Student: The target is a methyltransferase domain-containing protein from Agaricomycotina, possibly just one domain of it: MLTEQTERDVDQKPDSSGWSASQYNHTASFVYSASYTAPVLAALNAQPGERIIDFGCGTGELTLQIKDIVGAEGFVVGVDASESMITGAKANGLEAAFVSDIQNLQTPVSLFENNTFDAVFSNAALHWCKRDPKGVLEGVKRVLKEGGRFVCEMGGYMNCVGPRMALNHAVKRRGYASETLDPWYFPSIHDYENLLQSSGFHVDHISLHPRLTPLSAGGLHGWLHLFARNSFLKIFNDKEAEEIINEVVQMCEVDCKDGRGEWSMMYVRLRFSATLK

The starting design is a 92-residue minibinder: MSDEEKKEELKKKVRELAEEIVEILIEFQKGKVTEELKKQAKKDALAVGSLAVALTKYMPEEELNKFMDEYGEKHQKRLEKSKEELKKLKKK

Computed backbone of the complex, before any changes:
Amino acid sequence: MLTEQTERDVDQKPDSSGWSASQYNHTASFVYSASYTAPVLAALNAQPGERIIDFGCGTGELTLQIKDIVGAEGFVVGVDASESMITGAKANGLEAAFVSDIQNLQTPVSLFENNTFDAVFSNAALHWCKRDPKGVLEGVKRVLKEGGRFVCEMGGYMNCVGPRMALNHAVKRRGYASETLDPWYFPSIHDYENLLQSSGFHVDHISLHPRLTPLSAGGLHGWLHLFARNSFLKIFNDKEAEEIINEVVQMCEVDCKDGRGEWSMMYVRLRFSATLK
Amino acid sequence: MSDEEKKEELKKKVRELAEEIVEILIEFQKGKVTEELKKQAKKDALAVGSLAVALTKYMPEEELNKFMDEYGEKHQKRLEKSKEELKKLKKK
């Protein structure tokens, strides 16, 4: 999937275009991904003058799109746990951006006051928050006004089925407790709806969206290097990680590579809108 | 203006911006990188994003994905072809 690969790790994308790979990847990837992000942005329904914070903003492409909508009378802030992503976001023109782990949000008093945002937006970020999904919601409540909205799309139930199972198998057969290495949180509608409700939200809409997703250059091998090498496979040296990646690619070929040699993956996205009571 | 006319107008704008972006990216492959071109490419990319959101009012998500994917594939192939041609020139 072009959107998620490019938005989260522009400098590490396997694009070999030459002179300024990050700028080339950034622009091309954003254009090709617009249809995939349009539904959650439509659900956000940002209005001129609104105050919106983007949880897991990456290099800020969607955040800047929201900023353009809310205009000069509005205010947009991005937060991401990665210093390199925030550096990239500021270089892209997102001045109000800060580094924090949204599972234990540290709000910078110099940028904003708590409970002043009309909306929290998040795209392609919360499935990384396996350690403390409830902590993410505490951060959302801290920044939202009463009656403010939380609009999100994330990986959901059955996302990445096939490659995720193969990754778990490959590390288990090597003697590791795969559940401690697997970084991904892909909740069902039922589980996440309960989490939202128990945290004080009214759920306005929540749904799952299966999407057969063509993979970019490098196929599943490239996808694994982009999304798994520095997460699921973090503890392995480069040689071991490459062995595991090649094993996973081989296992998934039957399900993920078609007769033209093109790789695809089944993404399943959880999309929701919720209002703070 | 009818919903079908609005839909076709928005699709036309997406096509035009996507063409401009590809032409700028080909210039980048040639090494012609200016702040003006970077700024224009960014502006055009944001406009495509806004048009995609507007199109959600006029077509189902699956139709929008198909429209953008087909156009994206065409342009990706064009960028790859341009890159290969530049490699041939540099080898001489």
């Amino acid at each position: 999937m072009l959107t998620e690969q490019t938005e989260r790790d522009v400098d590490q994308k396997p694009d070999s275009s030459g002179w300024s790979a990050s700028q080339y990847n950034h622009t091309a990837s954003f254009v090709y991904s617009a249809s995939y992000t349009a539904p959650v942005l439509a659900a956000l329904n940002a209005q001129p003058g609104e105050r919106i914070i983007d949880f897991g903003c990456g290099t800020g492409e969607l955040t800047l799109q929201i900023k353009d909508i809310v205009g000069a009378e509005g205010f947009v802030v991005g937060v991401d746990a990665s210093e390199s992503m925030i550096t990239g976001a500021k270089a892209n023109g997102l001045e109000a951006a800060f580094v924090s782990d949204i599972q234990n949000l540290q709000t910078p008093v110099s940028l904003f006051e708590n409970n002043t945002f009309d909306a929290v937006f998040s795209n392609a970020a919360l499935h990384w928050c396996k350690r403390d999904p409830k902590g993410v919601l505490e951060g959302v409540k801290r920044v939202l006004k009463e009656g403010g909205r939380f609009v999100c799309e994330m990986g959901g139930y059955m996302n990445c089925v096939g490659p995720r199972m193969a990754l778990n198998h490959a590390v288990k057969r090597r003697g590791y407790a795969s559940e401690t290495l697997d970084p991904w949180y892909f909740p069902s509608i039922h589980d996440y709806e309960n989490l939202l409700q128990s945290s004080g939200f009214h759920v306005d809409h929540i749904s799952l969206h299966p999407r057969l997703t063509p993979l970019s250059a490098g196929g599943l091998h490239g996808w694994l290097h982009l999304f798994a090498r520095n997460s699921f496979l973090k503890i392995f040296n480069d040689k071991e990680a490459e062995e595991i990646i090649n094993e996973v690619v081989q296992m998934c070929e039957v399900d993920c590579k078609d007769g033209r040699g093109e790789w695809s993956m089944m993404y399943v996205r959880l999309r929701f809108s919720a209002t703070l009571k | 203006m009818s919903d079908e006319e609005k839909k076709e107008e928005l699709k036309k704008k997406v096509r035009e911006l996507a063409e401009e972006i590809v032409e700028i990216l080909i210039e980048f492959q040639k090494g012609k990188v200016t702040e003006e071109l970077k700024k224009q490419a960014k502006k055009d990319a944001l406009a495509v994003g806004s048009l995609a959101v507007a199109l959600t009012k006029y077509m189902p998500e699956e139709e929008l994905n198909k429209f953008m994917d087909e156009y994206g594939e065409k342009h990706q192939k064009r960028l790859e072809k341009s890159k290969e041609e530049l490699k041939k020139l540099k080898k001489k």

Where do they meet?

Tutor: The binder's three helices lie against a mostly helical site, including target Y24, T27, F30, Y32, S35, Y36 and P39, along with W19 on a loop and R271 on a strand. Every structure and binding outcome here is computed rather than measured. Each variant is built on the best so far, the working design, and compared with it.

Student: After A41L and N65Q, does the binder attach better than before?

Tutor: Yes, it is predicted to attach better, and this variant becomes the working design. On binder helix 2, A41 hardly reaches target T27, whereas the longer leucine rests against it. On helix 3, N65 hydrogen-bonds to target S35; glutamine bonds to target Y36 instead, while still lying against it. Extra reach may help at both positions, but their contributions can't be separated.

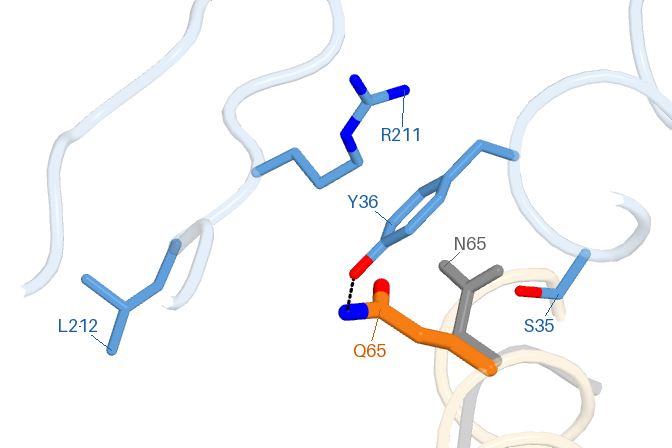
N65Q is shown near target S35, Y36 and R211, with the old side chain gray, the new one orange and target residues blue. These views use one predicted model apiece and draw its polar contacts as dashes; the text follows the consensus of the predictions, so the two can differ.

Student: What do E61S and Y71E do to the strength of the complex?

Tutor: They greatly weaken it in the prediction, so neither is kept. Both are on helix 3. Binder E61 lies against target P39 and forms a salt bridge with target R271; serine, short and uncharged, loses the bridge and only grazes the proline. Y71E gives up a faint contact with target Y32, and binder L64 comes away from target S35. The lost charge pair seems the likeliest cause.

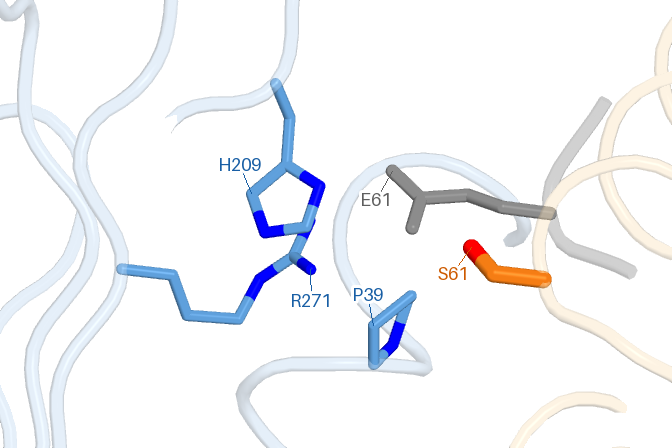
E61S is shown with target P39, H209 and R271.

Student: Any binding benefit from A45M, D69S, G72A and H75N?

Tutor: Yes, a predicted benefit, and all four join the working design. On helix 2, methionine settles against target T27 and F30, which A45 only brushes. On helix 3, S69 trades a marginal contact with target Y36 for packing against target Y32, and A72 brings a methyl group to that same ring. N75 loses the histidine's packing and hydrogen bond there. Elsewhere, binder L25 gains target T27, while binder K38 leaves target W19. The added packing plausibly outweighs the losses.

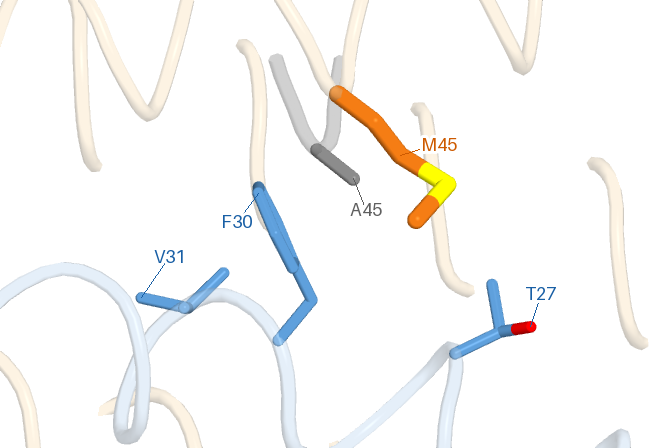
A45M is shown with target T27, F30 and V31.

Student: Would you rate L25H with L64R as positive, negative or null for affinity?

Tutor: Strongly negative, by prediction, so the working design stands. On helix 1, L25 nestles among target W19, T27 and A28; the more polar histidine keeps only T27. On helix 3, R64 moves from target S35 to P39, which binder E61 stops packing against, and binder S69 loses target Y32. Both leucines probably supply a nonpolar fit that their replacements disturb.

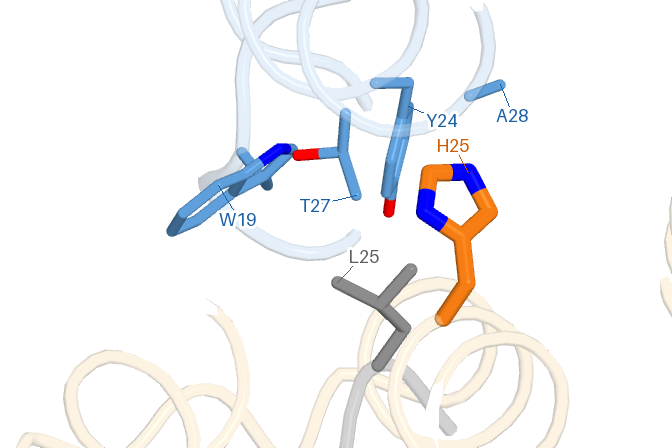
L25H is shown with target W19, Y24, T27 and A28.

Student: In what direction, if any, would A52H and M68V move binding?

Tutor: Sharply downward, as modelled, and both are dropped. On helix 2, H52 keeps alanine's contact with target A34 and adds S35. On helix 3, V68 holds target S35 but exchanges V31 for Y32. Binder V33 gains target W19, but binder V48 loses target V31, and binder S69 loses target Y32. Perhaps histidine crowds a close approach, or the short, branched valine cannot cover what methionine does.

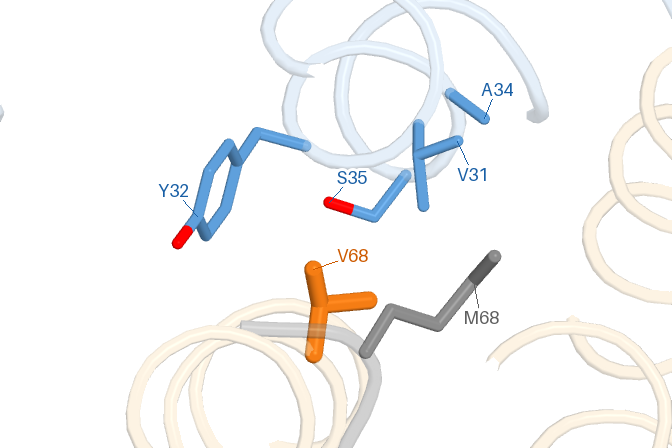
M68V is shown with target V31, Y32, A34 and S35.

Student: True or false: L41V, E61D, Q76M and E80V would boost affinity.

Tutor: False; predicted affinity goes down, and none is kept. The shorter V41 merely skims target T27 and W19. D61 preserves both the contact with target P39 and the bridge to R271. Further along helix 3, M76 gains packing against target A28, while position 80 has no lasting contact either way. Shortening binder L41 is the most visible loss, though that doesn't prove the aspartate harmless.

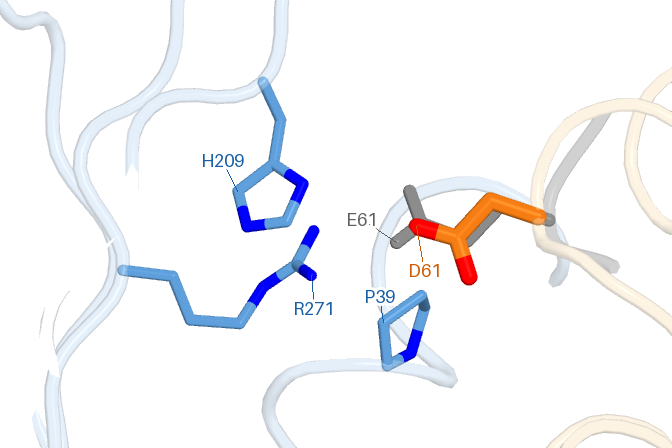
E61D is shown with target P39, H209 and R271.

Student: Does the binder attach better after G49F, V53N, Q65M and R78D?

Tutor: No, it is predicted to attach far less well, and the variant is discarded. It has no reliable placement on the target, so only the old contacts offer clues. On helix 2, the G49 backbone hydrogen-bonds to the target's Q65, and V53 fits against target A38, L41 and A42. Phenylalanine may not fit so close, and asparagine is a poor match for that nonpolar patch. On helix 3, the binder's own Q65 meets target S35 and Y36, while R78 has no regular partner on the target.

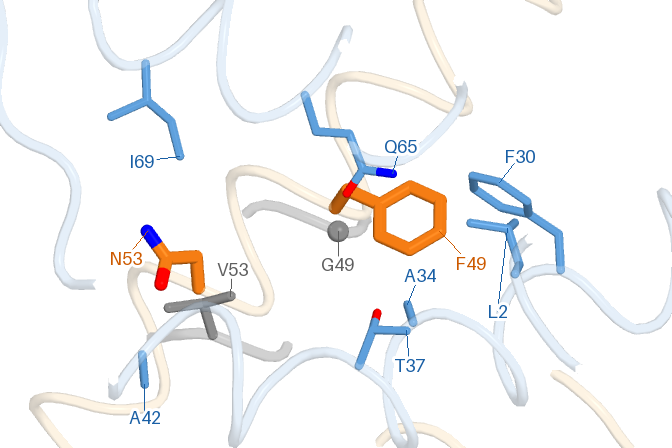
G49F and V53N are shown with target F30, A34, A42 and Q65.

Student: What do K39E, A52L, E61R and Q65F do to the complex?

Tutor: They are expected to weaken it severely, so the working design is unchanged. Again the binder's placement is uncertain. E61R puts a positive charge where glutamate pairs with the positive target R271, which suggests repulsion. Leucine could also crowd target A34, and phenylalanine removes a polar group beside target S35 and Y36. Binder K39, on helix 2, has no persistent contact to lose.

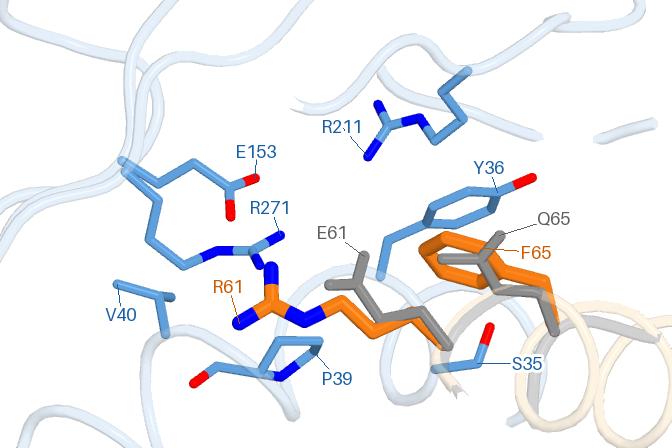
E61R and Q65F are laid onto the working design's pose, with target S35, Y36, P39 and R271.

Student: Any benefit from F28M with E61R?

Tutor: None. The pair is a large predicted liability and is left behind. With no dependable bound arrangement, the new contacts are unknown. The charge reversal near target R271 is again suspect, but binder F28, on helix 1, lies against target W19 and Y24, and flexible methionine may be a poor substitute for a flat ring beside those aromatics.

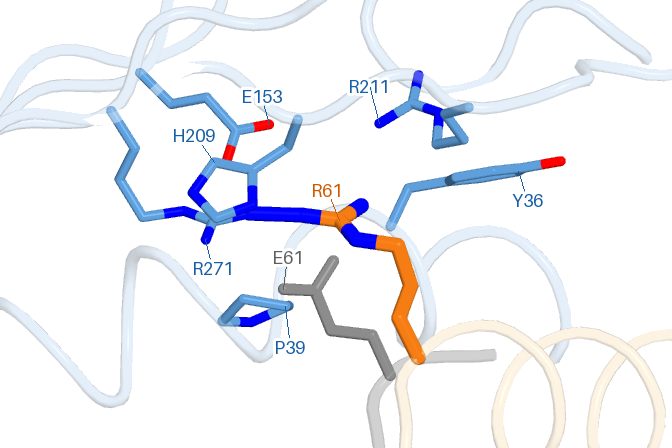
E61R is shown with target P39, H209, R211 and R271.

Student: Are M45K and Y71E positive, negative or null for affinity?

Tutor: Positive, most likely, according to the prediction, and both enter the working design. K45 gives up target T27 but stays against F30, presumably through its hydrocarbon stem, with the charged tip free to face water. Binder V48 also gains target F30. Y71 has no stable contact at this point, and E71 only brushes target V31, so the contacts don't clearly explain the gain. Since Y71E is tolerated here, E61S looks more responsible for their earlier joint loss.

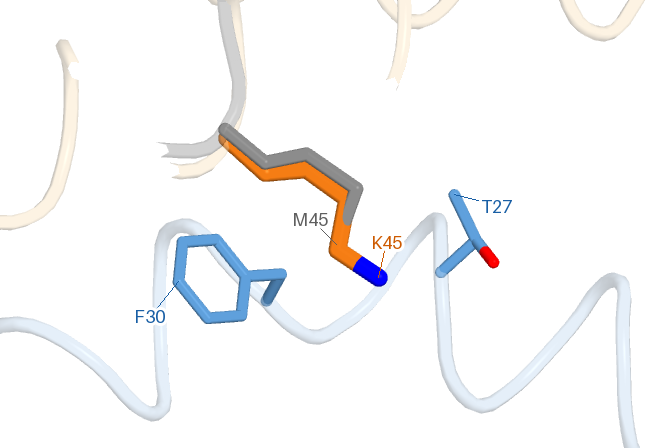
M45K is shown with target T27 and F30.

Student: Which way, if any, would Q29M, E61T, Q65W and Q76A move binding?

Tutor: Downward, in the prediction, so none carries forward. On helix 1, M29 meets target Y24 as glutamine does. T61 loses the bridge to target R271 and most of its contact with P39. W65 keeps target Y36 but not S35, and A76 gives up faint contacts with target N25 and A28. Binder L46 gains target L64, while binder L41 loses target W19. The missing salt bridge may well contribute.

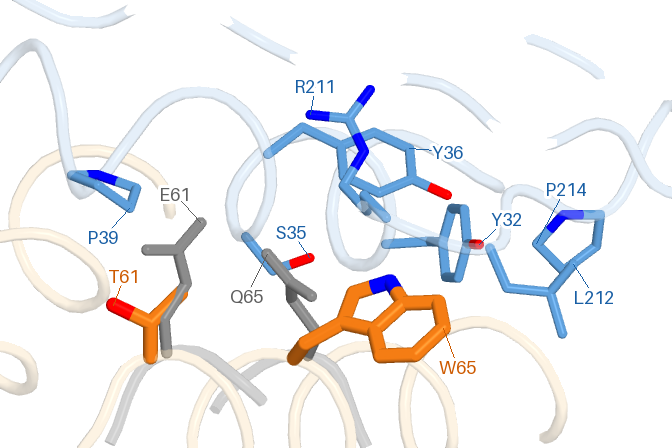
Q65W and E61T are shown with target S35, Y36, P39 and R211.

Student: True or false: L46P, G49M, L64D and L79V would boost affinity.

Tutor: False; computed affinity falls steeply, and the working design stays. Binder L46 leans on target Q65 and D68; proline keeps just a trace of the first contact and may distort helix 2. M49 reaches target A34, L41 and Q65 but loses glycine's backbone hydrogen bond. On helix 3, D64 leaves target S35, as does binder Q65, though V79 gains packing against target Y24. The new contacts apparently fail to repay the disruption.

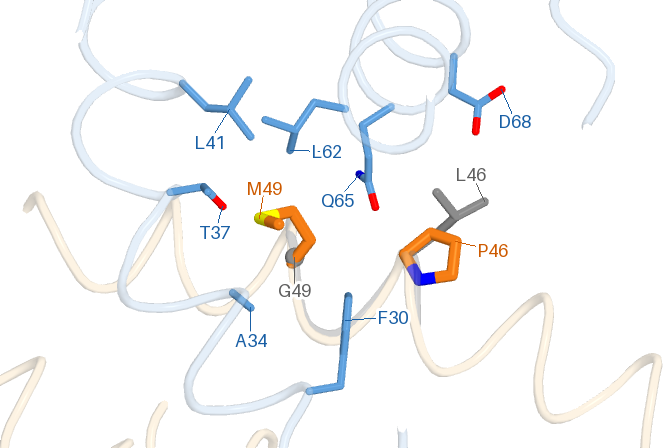
G49M and L46P are shown with target A34, L41, Q65 and D68.

Student: After V33I, V53A, E61R and M68I, does it attach better?

Tutor: No, far less well by prediction, and all four are set aside. No trustworthy placement emerges. In the working design, V33, on a binder loop, touches target S17, and binder M68 spans target V31 and S35; isoleucine changes the shape at both. Alanine probably underfills the patch at target A38, L41 and A42, and E61R again reverses the charge facing target R271.

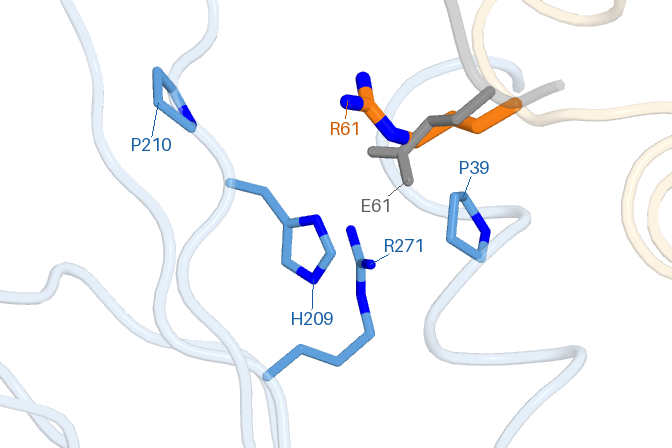
E61R is shown with target P39, H209 and R271.

Student: What do L41H and S69I do to the strength of the complex?

Tutor: They weaken the modelled complex greatly, so neither stays. Binder L41 sits against target W19 and T27, and histidine holds neither, while I69 keeps serine's contact with target Y32. The whole binder shifts: its L25 loses target W19 and A28, and its F28 loses a backbone hydrogen bond to target Y24. That suggests the leucine supports a nonpolar cluster, although the bulkier I69 could also drive the shift.

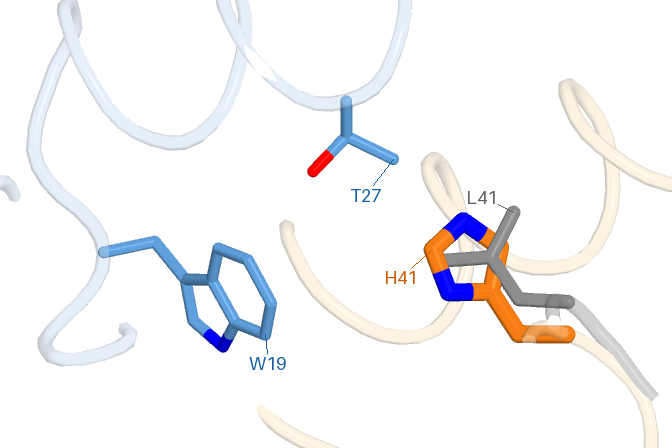
L41H is shown with target W19 and T27.

Student: Any binding benefit from L64P and A72I?

Tutor: None; they are a major predicted liability and are not adopted. P64 retains little of leucine's contact with target S35, and proline, lacking a backbone amide hydrogen, may disrupt helix 3. I72 still meets target Y32, though it could be too bulky there.

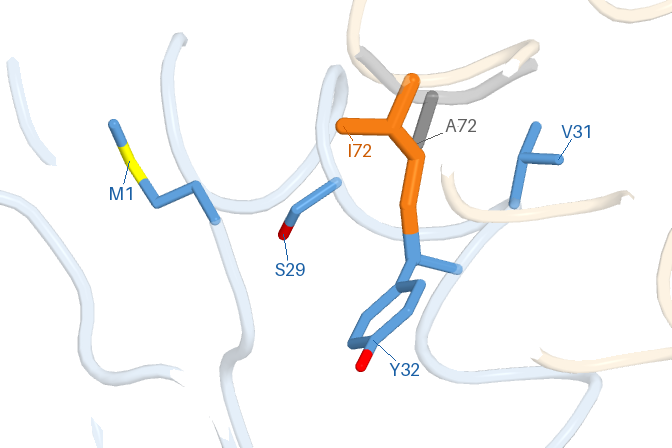
A72I is shown with target S29, V31 and Y32.

Student: Which design is best overall?

Tutor: The one carrying A41L, A45K, N65Q, D69S, Y71E, G72A and H75N. Its interface is confidently modelled, and it is predicted to bind far better than the start: MSDEEKKEELKKKVRELAEEIVEILIEFQKGKVTEELKKQLKKDKLAVGSLAVALTKYMPEEELQKFMSEEAEKNQKRLEKSKEELKKLKKK

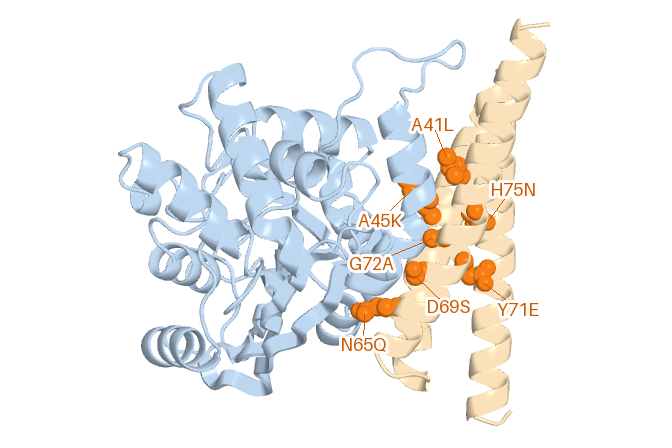
The final complex is shown with the target pale blue, the binder pale orange and side chains that differ from the start as orange spheres.

Student: So what does this target want from a binder?

Tutor: The predictions favor nonpolar side chains at binder 25, 28 and 41 around target W19, Y24 and T27, and a long one at 45 against target F30. Along helix 2 they favor leucine at 46, small residues at 49 and 52, and valine at 53 for target A38, L41 and A42. On helix 3 they favor glutamate at 61 opposite target R271; L64, Q65 and M68 around target S35; and small residues at 69 and 72 against target Y32.

They disfavor removing or reversing the charge at binder 61, polar replacements at 25, 41, 53 or 64, bulk at 49 or 52, and proline in the contacting helices. Because the substitutions come in groups, each preference remains an inference.